A minibinder against the molybdopterin synthase sulfur carrier subunit

A phenylalanine on a strand of the target lay between two of the binder's helices, with side chains from both resting against it. The target was the molybdopterin synthase sulfur carrier subunit from Gammaproteobacteria, and the binder was a helical protein of 77 residues. Every structure and every change in binding described here was computed, not measured.

Target sequence: MIKVLFFAQTRELVGVDSVTVETDQITAEVLRQQLCGKGEQWAQALQSGKLLVAVNQDMVKMDTVLKSGDEVAFFPPVTGG

Starting binder: GSAEAESVLENLSIEDLESIIQELERDARRIRRRIRRLRRRGGRSEELRREERALKRERRWLKRYRKNFKILKKKQQ

This is the structural model for those sequences.
């Protein structure tokens, strides 16, 4: 199982602070795509582009392969006003 | 190893890390205000616990990222 954490604007858009996904051996990008399929708010919150990802608190690339027990976080892009 | 290992490290940006820290700091302040409001209004215990849990998690991640930011900033000289 993989635990996905949401912070800041992303957490507010999806309405939860975490979800658990029963999968392994997928990339963070594939995980992002699966979560986008949960609904319109999810797709909006997790659009690609400058979205950042961390695994076990380490910033990684979206093509990083995930393993069972990983804690994954997506951070929204920071846009200056 | 592979040459791609250096590419992965080069994709990590100190500016991205700084931006995440700033956003988490703003969010932590918002969460603290919500907690204060919920306590003052006699908020439901589940909602209050959810916000307290979120703040604790953000502080844990902030501590690690602030440490990493200082290390990376020194290397950027």
């Amino acid at each position: 199982m993989i635990k996905v954490l949401f912070f800041a604007q992303t957490r507010e858009l999806v309405g939860v602070d975490s979800v658990t996904v029963e999968t392994d051996q997928i990339t963070a990008e594939v995980l992002r795509q699966q979560l986008c399929g949960k609904g319109e708010q999810w797709a909006q919150a997790l659009q690609s582009g400058k979205l950042l990802v961390a695994v076990n608190q380490d910033m990684v690339k979206m093509d990083t392969v995930l393993k069972s027990g990983d804690e994954v976080a997506f951070f929204p892009p920071v846009t200056g006003g | 190893g592979s040459a791609e290992a250096e590419s992965v490290l080069e994709n990590l940006s100190i500016e991205d890390l700084e931006s995440i820290i700033q956003e988490l700091e703003r969010d932590a302040r918002r969460i603290r205000r919500r907690i204060r409001r919920l306590r003052r209004r006699g908020g439901r215990s589940e909602e209050l616990r959810r916000e307290e849990r979120a703040l604790k998690r953000e502080r844990r991640w902030l501590k690690r990222y602030r440490k990493n930011f200082k290390i990376l900033k020194k290397k950027q000289q």

That phenylalanine, Phe7, belonged to a nonpolar patch on the target that also included Leu5, Ala73 and Phe75. The binder covered it with Leu24 from its second helix and Trp61 from its third, while binder Ile20 lay against target Leu52, Met59 and Phe75. Around the edge, binder arginines paired with the target's Glu12, Asp17, Asp58 and Glu71. Each round edited the incumbent, the best design up to that point, and was compared with it.

In round 1 the binder took on isoleucine in place of both Ser19 and Glu58, and the predicted result was essentially no change in binding. Position 19, on the second helix, still touched target Val78, and position 58, on the third, still touched target Phe7. Greasier side chains met the same partners to no evident benefit, and neither was kept.

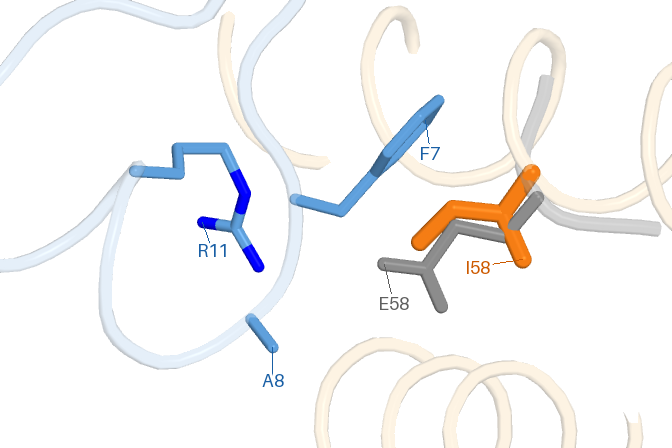
Isoleucine in place of binder Glu58, with the old side chain in gray, the new one in orange, and target Phe7, Ala8 and Arg11 in blue. In every panel, a dashed line is a polar contact in that particular model; some don't hold up in repeat predictions, and the text doesn't count them.

Carrying alanine in place of Arg34 and lysine in place of Arg64, the modelled complex of round 2 appeared about as stable as the incumbent. Binder Arg34, on the second helix, had only grazed target Glu12, so alanine gave up little. On the third helix, lysine stayed against target Gln57 but lacked the arginine's salt bridge to Asp58. The incumbent stood.

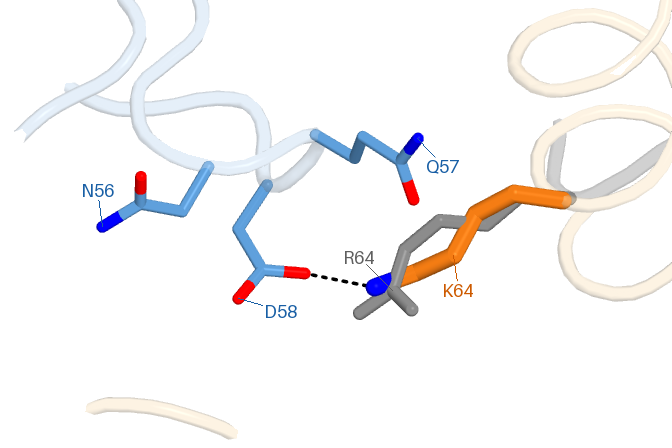
Lysine in place of binder Arg64, beside target Asn56, Gln57 and Asp58.

The round 3 variant, with phenylalanine in place of Asp16, histidine in place of Glu23 and glutamine in place of Arg64, lost predicted affinity. The original residues had touched target Leu52, Ala8 and Gln57 respectively, and the arginine had also paired with Asp58. The variant could not be placed reliably on the target, so no contact or single edit could be blamed. It was discarded.

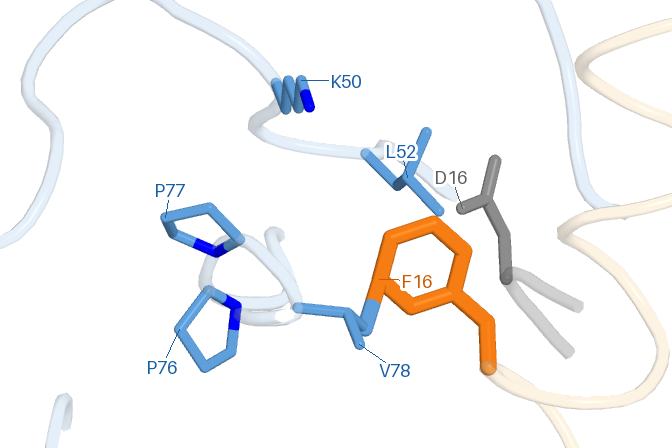
Phenylalanine in place of binder Asp16, with target Lys50, Leu52, Pro76, Pro77 and Val78.

Once the binder acquired phenylalanine in place of Leu12 in round 4, the complex was expected to be about as stable as before. The leucine, in the loop after the first helix, had made no lasting contact, whereas the ring reached target Met59. An added contact was not in itself a gain, and leucine stayed.

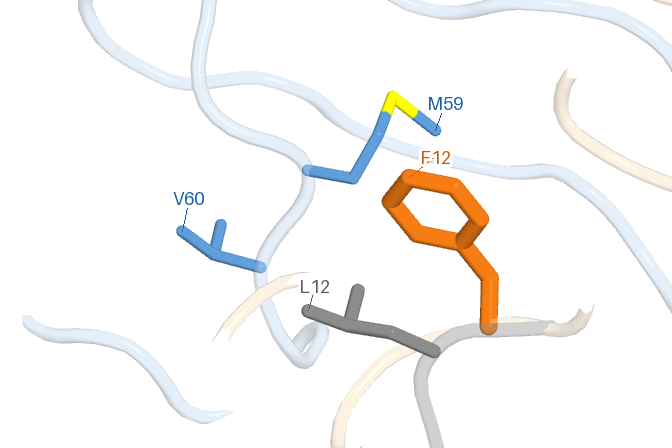
Phenylalanine in place of binder Leu12, near target Met59 and Val60.

Round 5 gave the binder threonine in place of Val8 and lysine in place of Arg60, and the result was no real change in computed binding. Position 8, on the first helix, stayed clear of the target. On the third helix, Lys60 gave up the salt bridge to target Glu71 and merely brushed Gln57, while elsewhere binder Ile31 met target Arg11. Neither edit went forward.

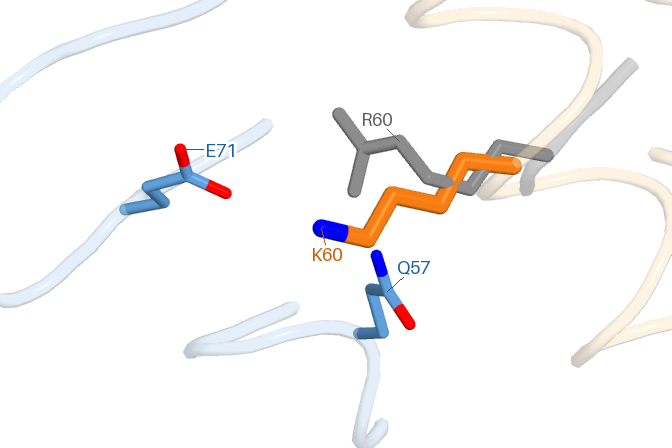
Lysine in place of binder Arg60, with target Gln57 and Glu71.

With aspartate in place of Asn11, the complex modelled in round 6 looked as stable as the incumbent. Neither side chain at this first-helix position held a contact with the target, which probably explained why the new charge mattered little. Binder Ile20 slipped off target Leu52, and the edit was dropped.

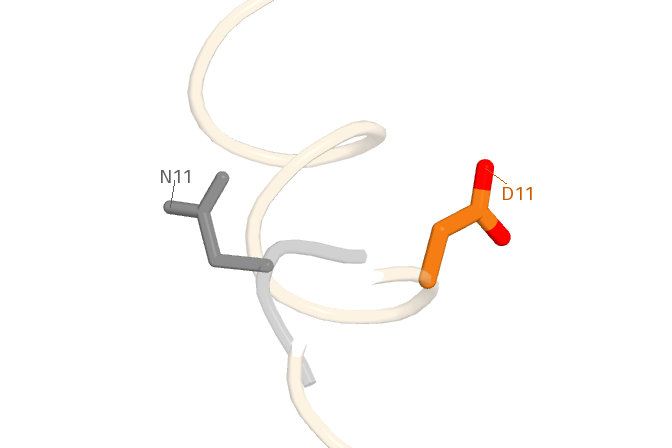
Aspartate in place of binder Asn11, with the old binder overlaid on the new pose and no target residue near enough to draw.

In round 7, the variant with tyrosine in place of Trp61 gained predicted affinity. From the third helix, the tryptophan had covered target Leu5, Phe7, Ala54, Gln57, Ala73 and Phe75. Tyrosine kept all of these except Ala54 and added a hydrogen bond to target Glu71. A ring tipped with a hydroxyl plausibly suited a nonpolar patch with an acid at its edge. Elsewhere, binder Asn11 bonded to the backbone of target Met59 and touched Val60, binder Tyr65 reached Met59, and binder Asp16 left target Leu52. This design became the incumbent.

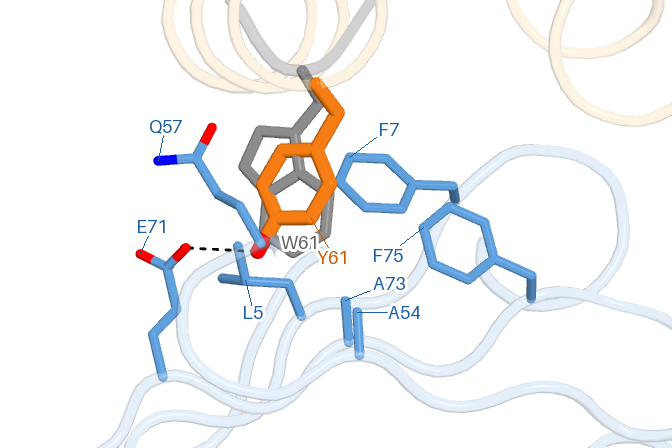
Tyrosine in place of binder Trp61, among target Leu5, Phe7, Ala54, Gln57, Glu71, Ala73 and Phe75.

Given asparagine in place of Arg57 and lysine in place of Arg64 in round 8, the binder was expected to form a more stable complex. On the third helix, Asn57 still lay against target Leu5 and Phe7. It surrendered the arginine's salt bridge and backbone hydrogen bond to target Asp17, but also removed a positive charge from beside target Lys3, which may have compensated. Lys64 this time kept both target Gln57 and Asp58. Target Arg11 meanwhile traded binder Glu51 for Asp27 and Ile31. Both edits were carried forward, their separate effects unresolved.

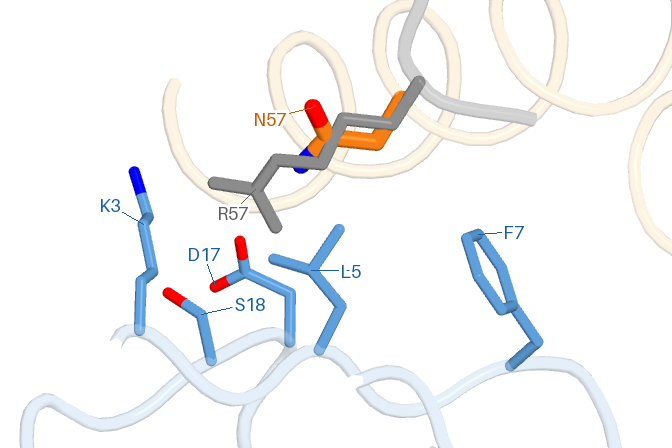
Asparagine in place of binder Arg57, with target Lys3, Leu5, Phe7, Asp17 and Ser18.

When the binder took on lysine in place of Arg53 and valine in place of Tyr61 in round 9, the result was a large loss of predicted binding. Binder Arg53, on the third helix, had paired with target Asp17, and Tyr61 had spanned the nonpolar patch and bonded to Glu71. No dependable arrangement emerged for the variant. Valine was probably too short to stand in for the ring, although the lysine might have contributed. Both edits were rejected.

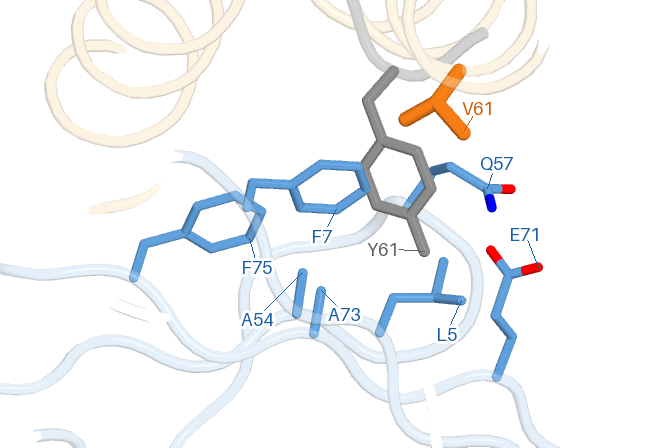
Valine in place of binder Tyr61, among target Leu5, Phe7, Ala54, Gln57, Glu71, Ala73 and Phe75.

Carrying valine in place of Leu12, the computed complex of round 10 appeared about as stable as the incumbent. By now the loop leucine rested on target Met59, and valine touched both Met59 and Leu52. Either nonpolar side chain seemed adequate, and leucine remained.

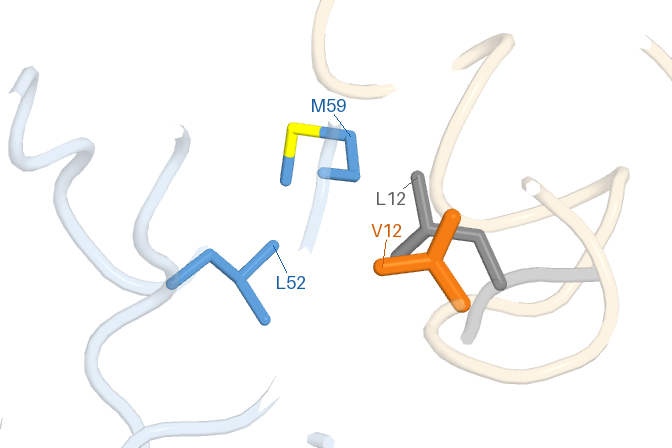
Valine in place of binder Leu12, beside target Leu52 and Met59.

The round 11 variant, with histidine in place of the binder's Ala54, lost predicted affinity. This third-helix alanine had sat against target Arg11, and histidine reached Phe7 and Asp17 as well. However, Arg11 left binder Asp27 and Ile31 and returned to Glu51, while binder Arg60 met target Gln57. The bulkier ring may have pushed Arg11 out of a better arrangement. Alanine was retained.

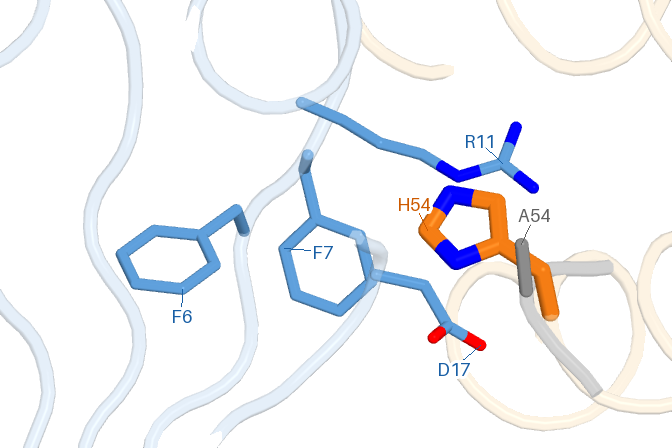
Histidine in place of binder Ala54, with target Phe6, Phe7, Arg11 and Asp17.

After the binder acquired glutamate in place of Asp16 and phenylalanine in place of Tyr65 in round 12, the complex was predicted to be more stable. On the second helix, the longer Glu16 settled against target Val78, which aspartate had hardly reached. On the third, Phe65 held on to target Met59 and Phe75 but lost the tyrosine's packing and backbone hydrogen bond with Gln57. Binder Ile20 also left target Leu52, and binder Lys64 left Gln57. With so much contact lost, the gain had no clear explanation, and neither edit was isolated. Both entered the incumbent.

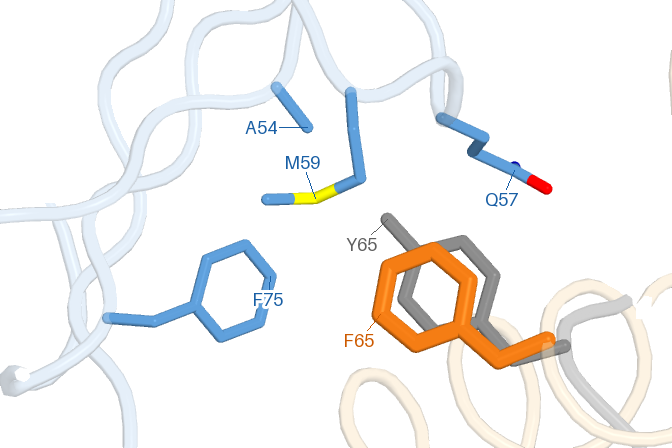
Phenylalanine in place of binder Tyr65, with target Ala54, Gln57, Met59 and Phe75.

Round 13 put leucine in place of Val8, and the predicted result was little change in binding. The longer side chain stretched from the first helix to target Met59, where valine had held no contact. As in round 4, an extra touch on this methionine brought no evident advantage, and the edit was set aside.

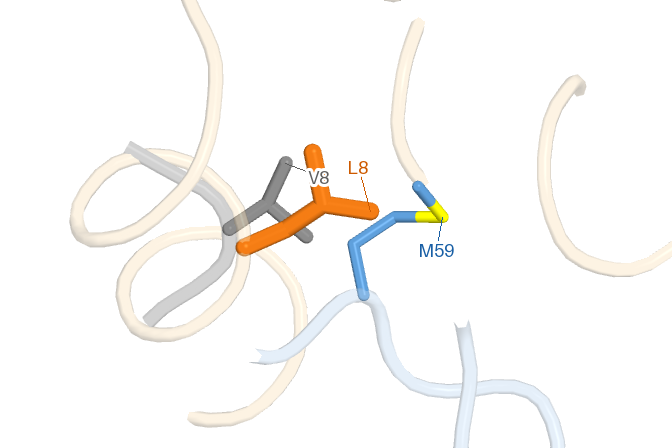
Leucine in place of binder Val8, near target Met59.

With alanine in place of Asn11, valine in place of Leu12 and arginine in place of Lys64, the complex modelled in round 14 appeared more stable than the incumbent. Ala11 lost the hydrogen bond to the backbone of target Met59 but stayed against Met59 and Val60, and Val12 also stayed on Met59. Arg64 kept the salt bridge to target Asp58 and regained Gln57. Binder Val8 came to rest on Asp58 and Met59, and Ile20 exchanged target Phe75 for Leu52. Smaller side chains may have let the first helix sit closer, but valine alone had been neutral and the credit could not be divided. All three edits were adopted.

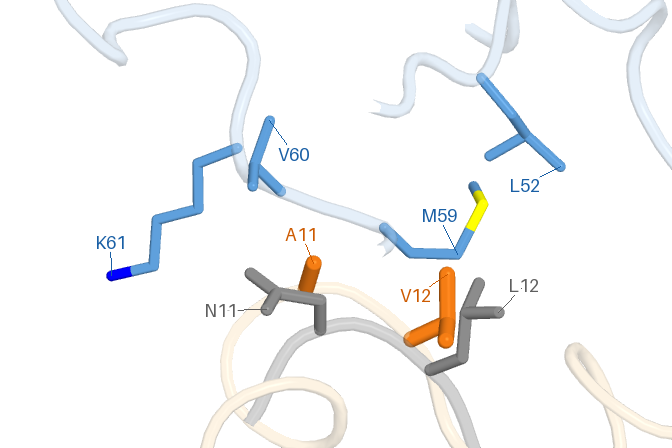
Alanine in place of binder Asn11 and valine in place of Leu12, with target Leu52, Met59, Val60 and Lys61.

The round 15 variant, with lysine in place of Val12 and threonine in place of Ile20, lost computed affinity. Lysine did not keep the valine's hold on target Met59. On the second helix, threonine touched only target Phe75, where isoleucine had covered Leu52, Met59 and Val78. Binder Val8 and Ala11 came away from Met59 too, and Val8 from Asp58. Polar side chains apparently loosened this nonpolar cluster, though either edit could have been responsible. The incumbent was unchanged.

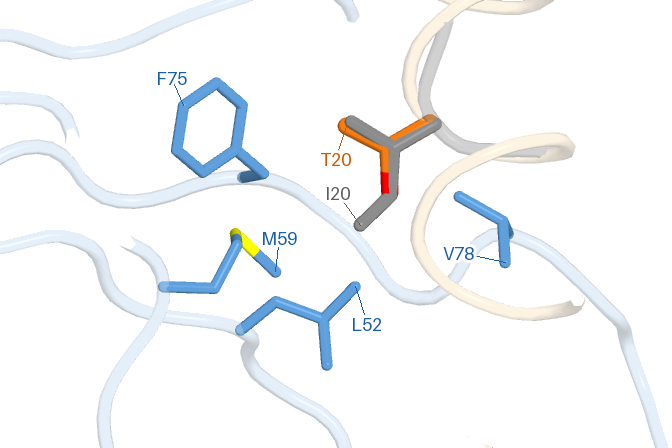
Threonine in place of binder Ile20, with target Leu52, Met59, Phe75 and Val78.

Given aspartate in place of Glu10 and valine in place of Phe65 in round 16, the binder was expected to form a less stable complex. Either acid at position 10, on the first helix, only skimmed target Lys61. Valine lost the ring's contacts with target Met59 and Phe75, making it the likelier cause, although it was not tested alone. Binder Ala11 reached Lys61 and Ile20 regained Phe75 without making up the difference, and the edits were dropped.

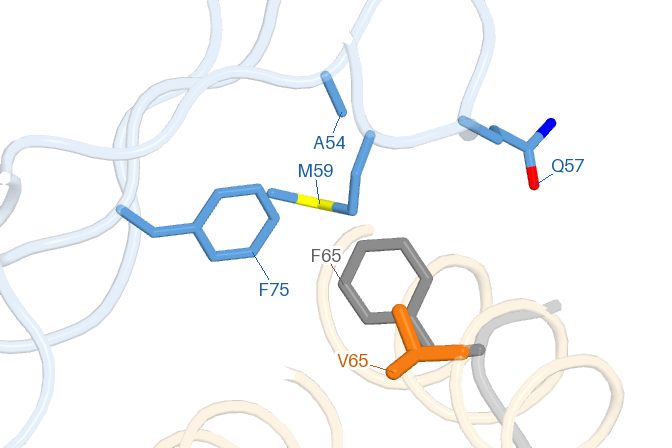
Valine in place of binder Phe65, with target Ala54, Gln57, Met59 and Phe75.

The best design overall came from round 14 and was predicted to bind far better than the start. It differed from the starting binder by Ala11, Val12, Glu16, Asn57, Tyr61 and Phe65, position 64 having returned to arginine.

Final binder: GSAEAESVLEAVSIEELESIIQELERDARRIRRRIRRLRRRGGRSEELRREERALKNERRYLKRFRKNFKILKKKQQ

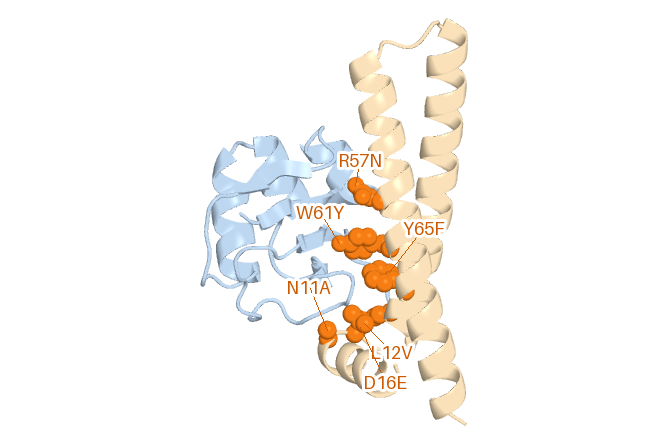
The whole final complex, with the target in pale blue, the binder in pale orange and the side chains that differ from the start as orange spheres.

Taken together, the predictions favored a binder that laid aromatic rings on the target's nonpolar patch. Tyrosine did better than tryptophan at position 61, where it covered target Leu5, Phe7, Ala73 and Phe75 and bonded to Glu71. Phenylalanine at 65 spanned target Met59 and Phe75, and the unedited Leu24 rested on Phe7 and Phe75. Around target Met59, the favored design had isoleucine at 20 and compact nonpolar side chains at 8, 11 and 12. At the rim it had glutamate at 16 against target Val78, a neutral residue at 57 near target Lys3, and a positive one at 64 facing target Asp58, though each was judged only alongside other edits.

The predictions disfavored histidine at binder position 54, where alanine seemed to leave room for target Arg11. They also went against designs that shrank the ring at 61 or 65 to valine or made positions 12 and 20 polar together. Simply adding a contact at the edge of the site did not improve predicted binding.